Nanobody design against a carrier domain-containing protein

The target was a carrier domain-containing protein from the Terrabacteria group, possibly a single domain of it. Its site was a largely acidic surface formed by helices and neighbouring loops.

Target sequence: MADERNEVLDAIRTRVASLTGKDASEFSEDTSFKDLQLKSVQYSQLTTYLEDEFDAEVPYMTFRRKETFGDAADYVVELLDM

Starting nanobody: QVQLQESGGGLVQAGESLRLSCAASGGTSSLYRMGWFRQAPGKEREFVASIRVSNGRTYAMDFVKGRFTISRDNSKNTLYLQMNSLKPEDTAVYYCAASRSVKRLRSEPLVDYWGQGTQVTVSS

Folding the sequences together gives this model.
């Protein structure tokens, strides 16, 4: 039923909204991490959240290189299959 | 569609063990997570432990770590809860739960399917 990619994408949108004080409705799969200028601690808070939420290991350095929320969601979905 | 049926509950004395089973049938290929919740008299239903169907990774609440072990037999679509060193505080109705969400199952809103529950009573 629910697409696993969409569930991960929604988790990214929700956590980034919380970390930045913005509304999750402002974000989509095309949202650029670079445009948000997240600090290193915010990236770490995001990866830690995703690890806890999906019970997966999310390598920080690889995650940090993803350009958009969609790219990051695709990466996490791949990790769920491990 | 998915049906969950628990078994294995009963009356035991403190310190004894029980193994609960939950047989899953129906569209079980859609299940990502399975788990156990329990509800003691006069209390809210609470999460106990869960397992990720695809790889068997487990999570359990601290109050049961070391005593309860969740496991699953993939070939039988059956979930188990091995409960050792039982205490009177473990007295509750135990519910099997299943979820189609890829999120870690640890709260009721994520549960798509519930079993009917099996009573576990631990006397001192």
């Amino acid at each position: 039923m629910a697409d696993e990619r969409n569930e991960v994408l929604d988790a990214i949108r929700t956590r980034v909204a919380s970390l930045t004080g913005k509304d999750a409705s402002e974000f989509s799969e095309d949202t650029s991490f670079k445009d948000l200028q997240l600090k290193s601690v915010q990236y770490s808070q995001l990866t830690t959240y995703l690890e806890d939420e999906f019970d997966a290991e999310v390598p920080y350095m690889t995650f940090r290189r993803k350009e958009t929320f969609g790219d990051a969601a695709d990466y996490v979905v791949e990790l769920l299959d491990m | 569609q998915v049906q969950l049926q628990e078994s294995g509950g009963g009356l035991v004395q403190a310190g004894e063990s029980l193994r609960l089973s939950c047989a899953a049938s129906g569209g079980t290929s859609s299940l990502y997570r399975m788990g156990w919740f329990r509800q003691a008299p006069g209390k809210e239903r609470e999460f106990v432990a869960s397992i990720r169907v695809s790889n068997g990774r487990t999570y359990a609440m601290d109050f049961v770590k070391g005593r309860f072990t969740i496991s699953r037999d993939n070939s039988k679509n059956t979930l188990y809860l091995q409960m050792n060193s039982l205490k009177p505080e473990d007295t509750a109705v135990y519910y099997c739960a299943a979820s189609r969400s890829v999120k870690r199952l640890r709260s009721e809103p994520l549960v798509d399917y519930w079993g009917q529950g099996t009573q576990v009573t631990v006397s001192s």

The site included the target's acidic E4, E7, D52, E53 and D55, along with hydrophobic F54 and L80. Numbering runs sequentially along each chain, not by an antibody scheme. Every mutation was made in the nanobody, on the best design so far. All structures and outcomes here were computed rather than measured, and real binding may differ.

Mutant 1. R33N replaced a CDR1 arginine that formed a salt bridge with target D55 and a hydrogen bond to the backbone of target F54. When it came to predicted binding, the design stayed where it was, and the mutation was not kept. N33 made no lasting target contact, suggesting that the arginine's contacts were dispensable.

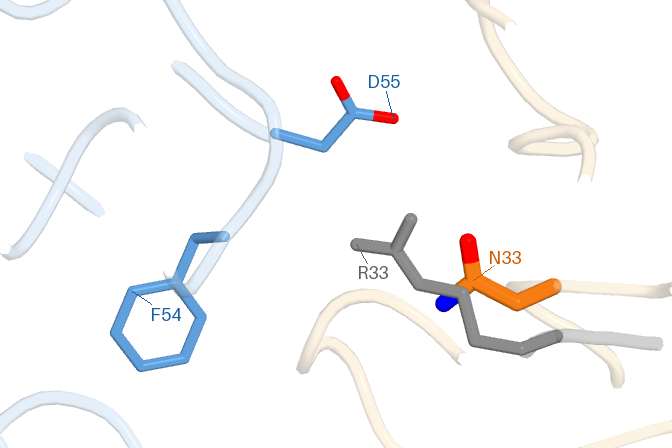
R33N beside target F54 and D55, with the old side chain gray, the new one orange and target residues blue. Only one of the repeated predictions is pictured each time, with dashes for its possible hydrogen bonds; the description keeps to bonds found in a majority of the models.

Mutant 2. K103H/R106F changed CDR3, where K103 lay against target E53 and F54 and paired with E53, while R106 formed salt bridges with target D52 and E53. The model indicated impaired binding. The mutant could not be placed reliably on the target. Losing positive charge beside these acids was a plausible cause, but neither mutation could be singled out.

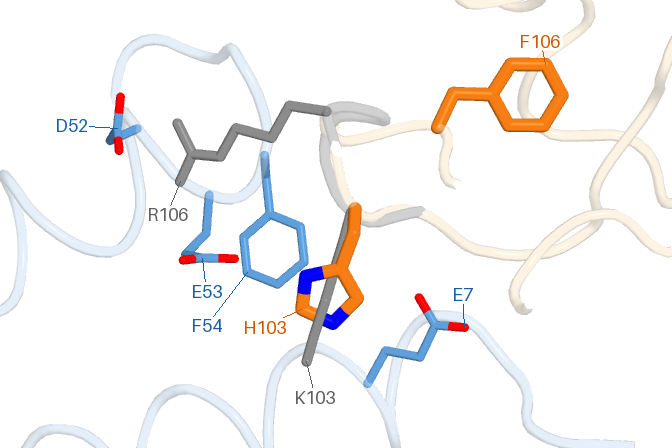
K103H/R106F with target E7, D52, E53 and F54.

Mutant 3. V102Q replaced a CDR3 valine that nestled against target E4, E7, F54 and L80, its backbone hydrogen-bonded to E7. By the model's reckoning, this was a far weaker binder than the best design so far. No dependable binding arrangement emerged. The longer, polar glutamine probably suited this partly hydrophobic spot poorly.

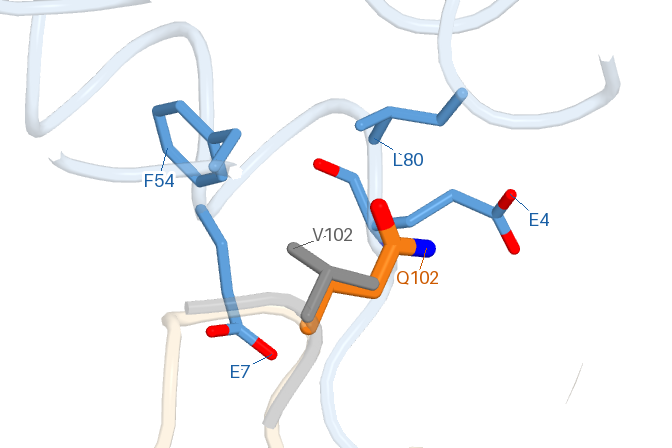
V102Q laid onto the earlier design's pose, with target E4, E7, F54 and L80.

Mutant 4. Y32F/R57S altered a CDR1 tyrosine that grazed target L80 and a CDR2 arginine that held target D55 through packing, a salt bridge and a hydrogen bond to its backbone. Once both were introduced, the predicted interaction remained about as strong, and neither was kept. F32 rested against target E4, while S57 hydrogen-bonded to D55. These contacts may have offset the lost salt bridge, or that bridge may have mattered little.

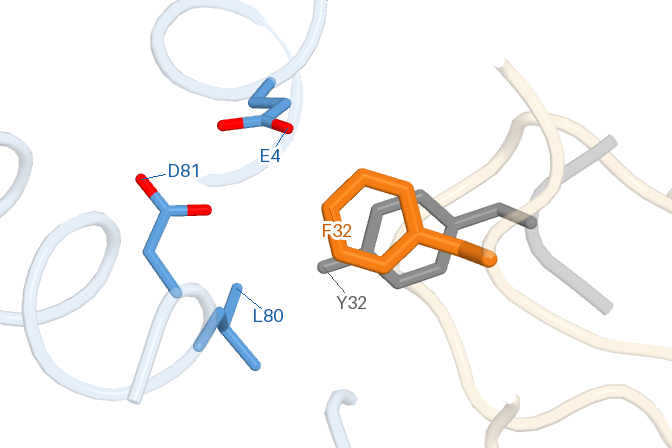
Y32F with target E4, L80 and D81.

Mutant 5. Y32R put a positive charge in place of the tyrosine that brushed target L80. When it was introduced into the best design so far, predicted binding improved, and the mutation was carried forward. R32 formed a salt bridge with target E4, which likely turned a marginal position into a useful one.

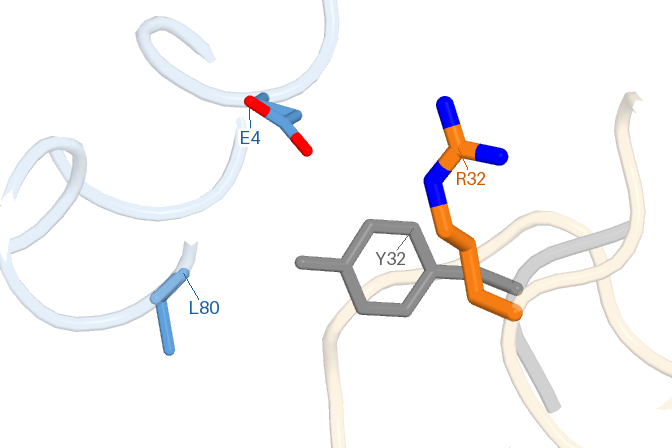
Y32R with target E4 and L80.

Mutant 6. V102D placed an acid where valine sat among target E4, E7, F54 and L80. Once it was introduced, the nanobody became a far weaker binder in the model, with no trustworthy placement. As with glutamine, losing the hydrophobic fit probably hurt, and repulsion from E4 and E7 may have added to the cost.

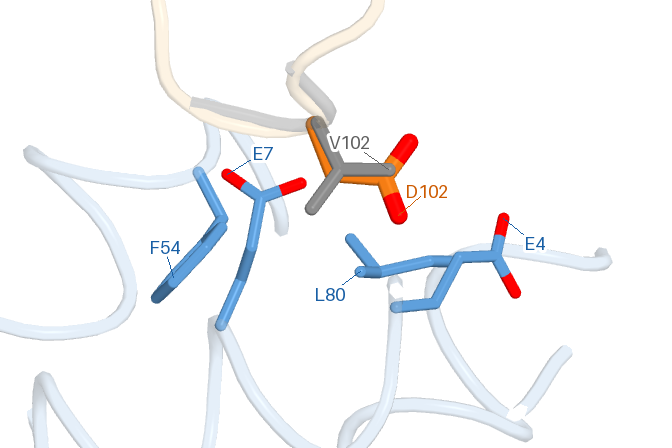
V102D laid onto the earlier design's pose, with target E4, E7, F54 and L80.

Mutant 7. R104Y replaced a CDR3 arginine that lay against target D52 and D55, engaged both the charge and backbone of D52, and bonded backbone to backbone with target E53. In this case, predicted binding got worse. Y104 kept the E53 bond and leaned on target F54 and D55, but binder R106 lost its salt bridges with D52 and E53. Binder R52, S54 and N55 gained hydrogen bonds to the target backbone, apparently too little to repay the lost charge pairing.

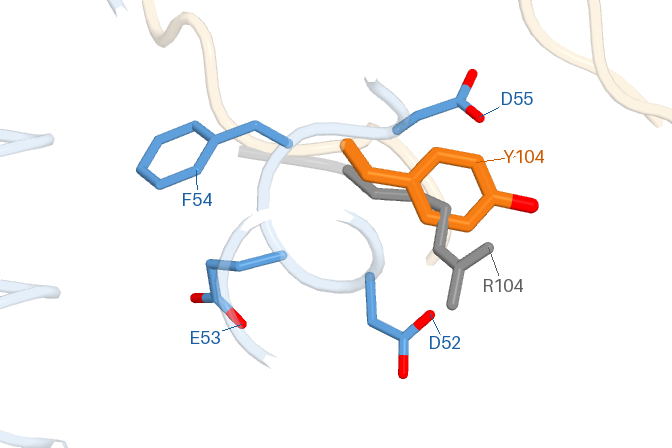
R104Y with target D52, E53, F54 and D55.

Mutant 8. K103R exchanged the lysine that rested on target E53 and F54 and formed a salt bridge with E53. The model's verdict was improved binding, and the mutation was kept. R103 preserved those contacts and added a salt bridge with target D10. Arginine's longer reach and broader charged group probably let it span both acids.

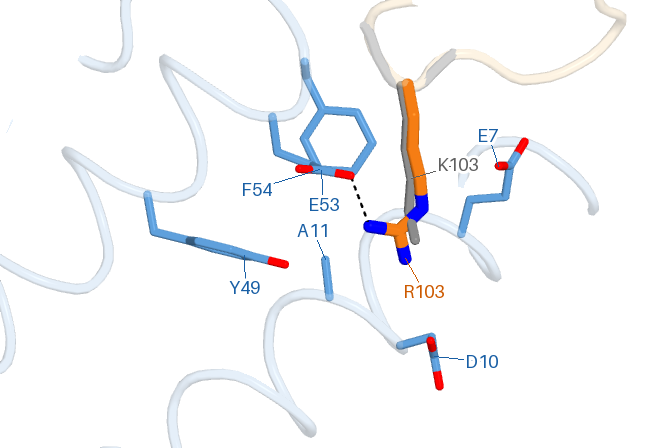
K103R with target E7, D10, A11, Y49, E53 and F54.

Mutant 9. R104K shortened a side chain that now packed against and paired with target D52 and D55. By the model's reckoning, the mutant bound about as well as the best design so far, so arginine stayed. K104 kept the D52 salt bridge, D55 packing and backbone bond to target E53, and gained a hydrogen bond to the D52 backbone while losing the D55 bridge. Set beside R104Y, this suggested that positive charge mattered more than which residue supplied it.

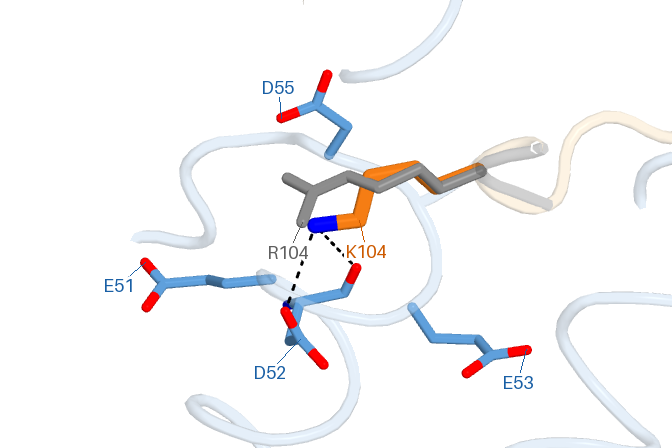
R104K with target E51, D52, E53 and D55.

Mutant 10. R106D reversed the charge of the residue that bridged target D52 and E53. Once it was introduced, the modelled interaction weakened. D106 found no stable partner, and binder R104 lost its salt bridge with target D55. Lost attraction, perhaps compounded by repulsion, was the likely cause.

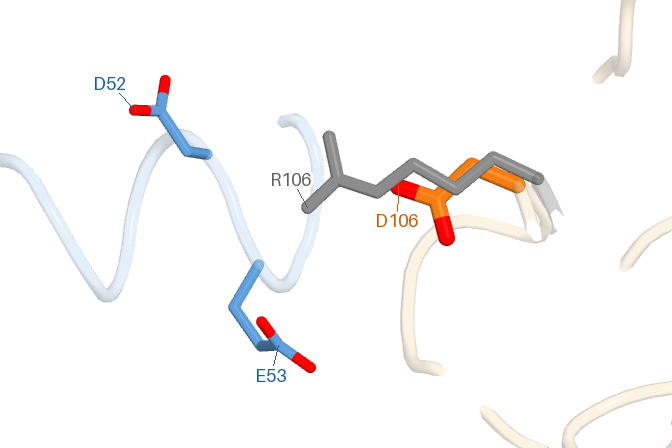
R106D with target D52 and E53.

Mutant 11. R106M substituted a long, neutral side chain for the arginine paired with target D52 and E53. When it entered the best design so far, predicted binding declined. M106 did not settle on the target, and binder R104 lost its bridge to D52. Removing the positive charge therefore seemed costly even without reversing it.

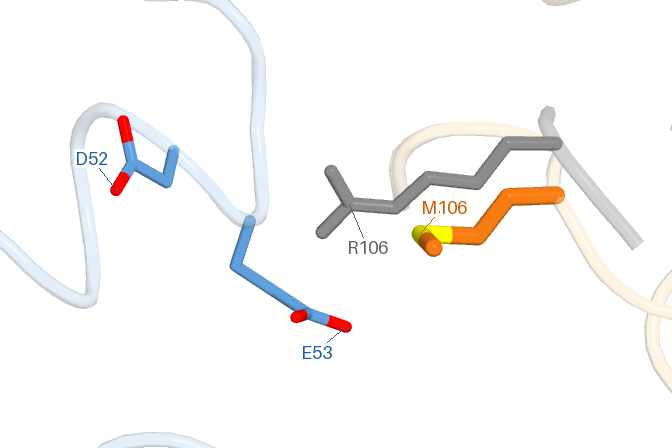
R106M with target D52 and E53.

Mutant 12. R57S/R106L removed both the arginine holding target D55 and the one bridging target D52 and E53. With the pair in place, the nanobody became a far weaker predicted binder. S57 only skimmed D55, L106 had no consistent contact, and binder R104 lost its D52 salt bridge. Stripping charge from both loops may have compounded the damage, though the separate contributions were unresolved.

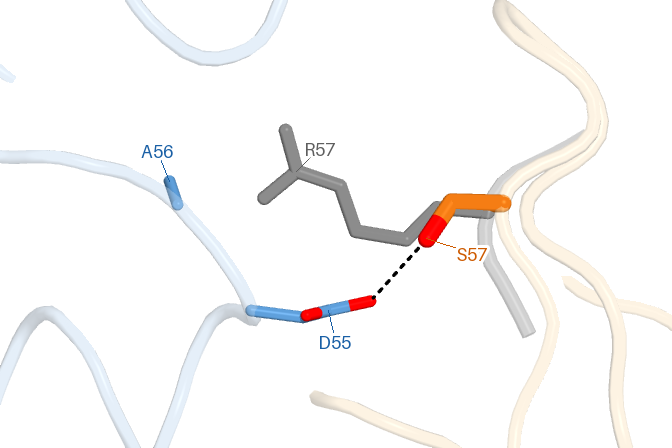
R57S with target D55 and A56.

Mutant 13. R106N put a short, neutral, polar residue in place of the arginine engaging target D52 and E53. As for binding, the prediction got worse. N106 made no persistent contact, and binder R104 again lost its D52 bridge. Polarity alone apparently could not replace arginine's charge and reach.

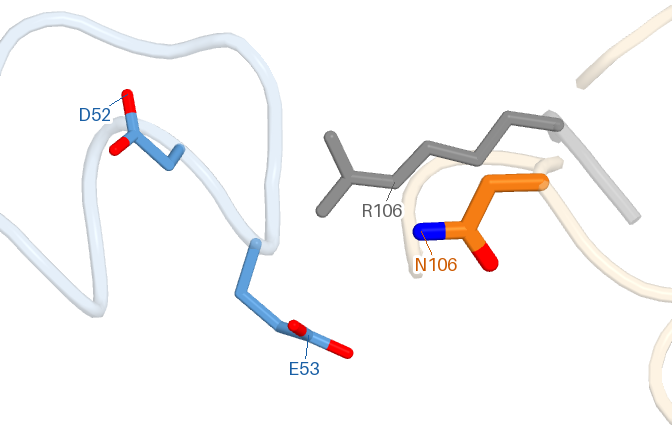
R106N with target D52 and E53.

Mutant 14. R57H replaced the arginine that engaged both the side chain and backbone of target D55. The model reported essentially unaltered binding, and arginine was retained. H57 made only glancing contact with D55, suggesting that this salt bridge was expendable while CDR3 remained intact.

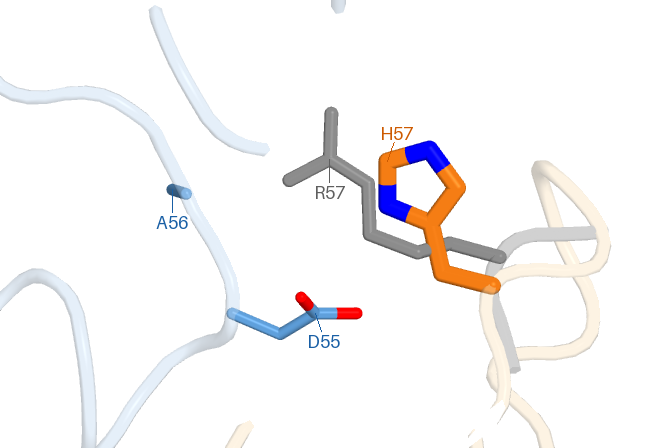
R57H with target D55 and A56.

Mutant 15. R100Y/V102T changed a CDR3 arginine that grazed target E7 and the valine seated against target E4, E7, F54 and L80. By the model's reckoning, the mutant was a far weaker binder than the best design so far. Y100 had no lasting contact. T102 hydrogen-bonded to E7 and still lay against E4 and F54, but no longer against L80, and binder R32 lost its E4 salt bridge. The result fitted a preference for a nonpolar residue at 102, although R100Y could also have contributed.

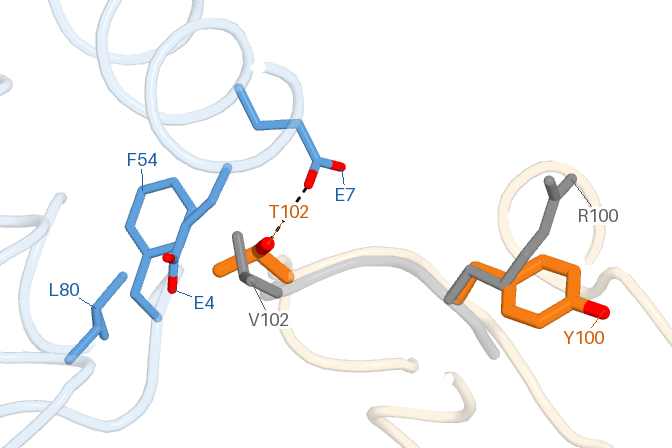
R100Y/V102T with target E4, E7, F54 and L80.

Mutant 16. R33N/S107T replaced the arginine that contacted target D55 and the F54 backbone, along with a CDR3 serine that had no regular target partner. Once both were introduced, the predicted interaction strengthened, and both were carried forward. Neither new residue engaged the target consistently. Instead, binder R32 gained a salt bridge and binder S54 a hydrogen bond with target D81, while binder R52 moved its hydrogen bond from the backbone of target L80 to that of F54. This rearrangement may have explained the gain. R33N alone had been neutral in an earlier design, so neither mutation could be credited separately.

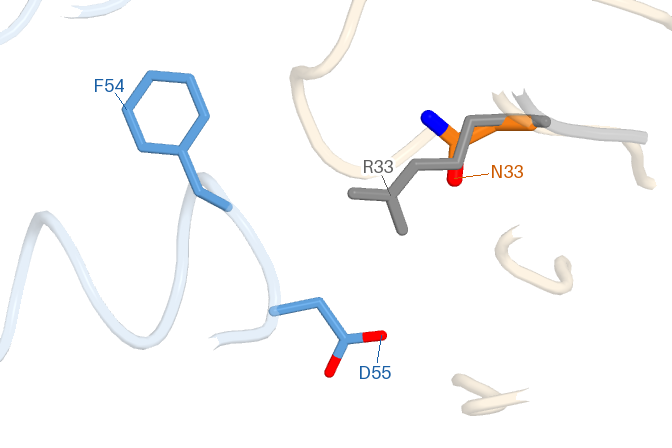
R33N with target F54 and D55.

Mutant 17. T58H changed a CDR2 threonine with no sustained target contact. When it was added to the best design so far, predicted binding held steady, and it was not kept. H58 brushed target D55, while binder R52 lost its salt bridge with that residue, apparently at little net cost.

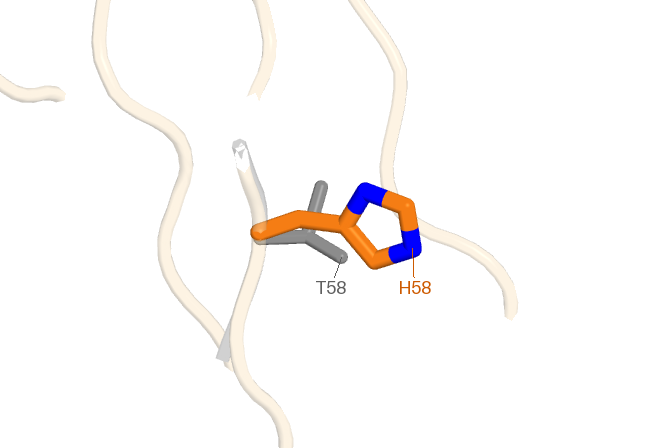
T58H, with no target residue close enough to be drawn.

Mutant 18. S54N enlarged a CDR2 serine that lay against target D81 and hydrogen-bonded to it. Once it was introduced, the nanobody became a tighter binder in the model, and the mutation was kept. N54 maintained those contacts, binder R52 gained a salt bridge with D81, and binder N55 settled against it. The benefit probably came from the surrounding loop engaging D81 more fully.

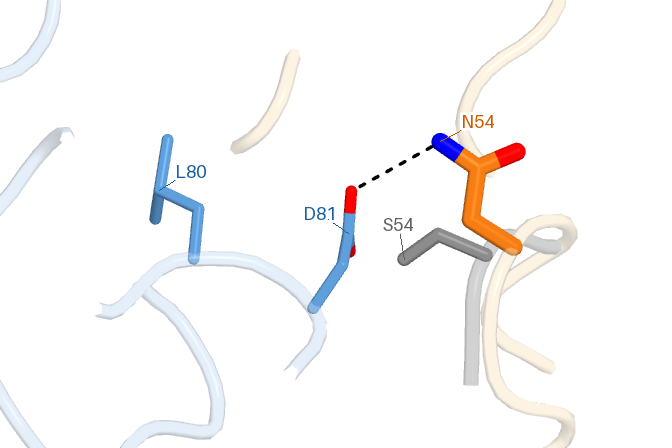
S54N with target L80 and D81.

The best design overall carried Y32R/R33N/S54N/K103R/S107T. It was predicted to bind far better than the starting nanobody, with a confidently modelled interface.

Final nanobody: QVQLQESGGGLVQAGESLRLSCAASGGTSSLRNMGWFRQAPGKEREFVASIRVNNGRTYAMDFVKGRFTISRDNSKNTLYLQMNSLKPEDTAVYYCAASRSVRRLRTEPLVDYWGQGTQVTVSS

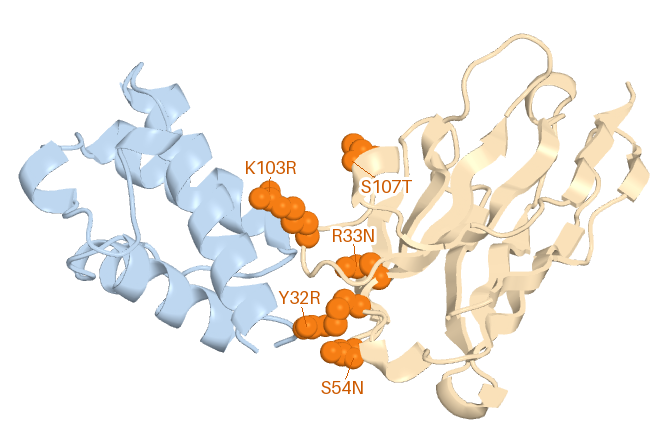
The final complex, with the target pale blue, the binder pale orange and side chains that differ from the start as orange spheres.

The predictions favored a compact hydrophobic contact surrounded by positive charge. In CDR3, that meant valine at 102 against target F54 and L80, arginine at 103 reaching target D10 and E53, arginine or lysine at 104 beside target D52, and arginine at 106 pairing with D52 and E53. Outside CDR3, they favored arginine at 32, spanning target E4 and D81, and asparagine at 54, which joined binder R52 and N55 around D81. Binder positions 33, 57 and 58 were more forgiving. The changes to avoid, by these predictions, were polar or acidic residues at 102, tyrosine at 104, and neutral or acidic replacements at 106, which repeatedly also cost nearby R104 a salt bridge.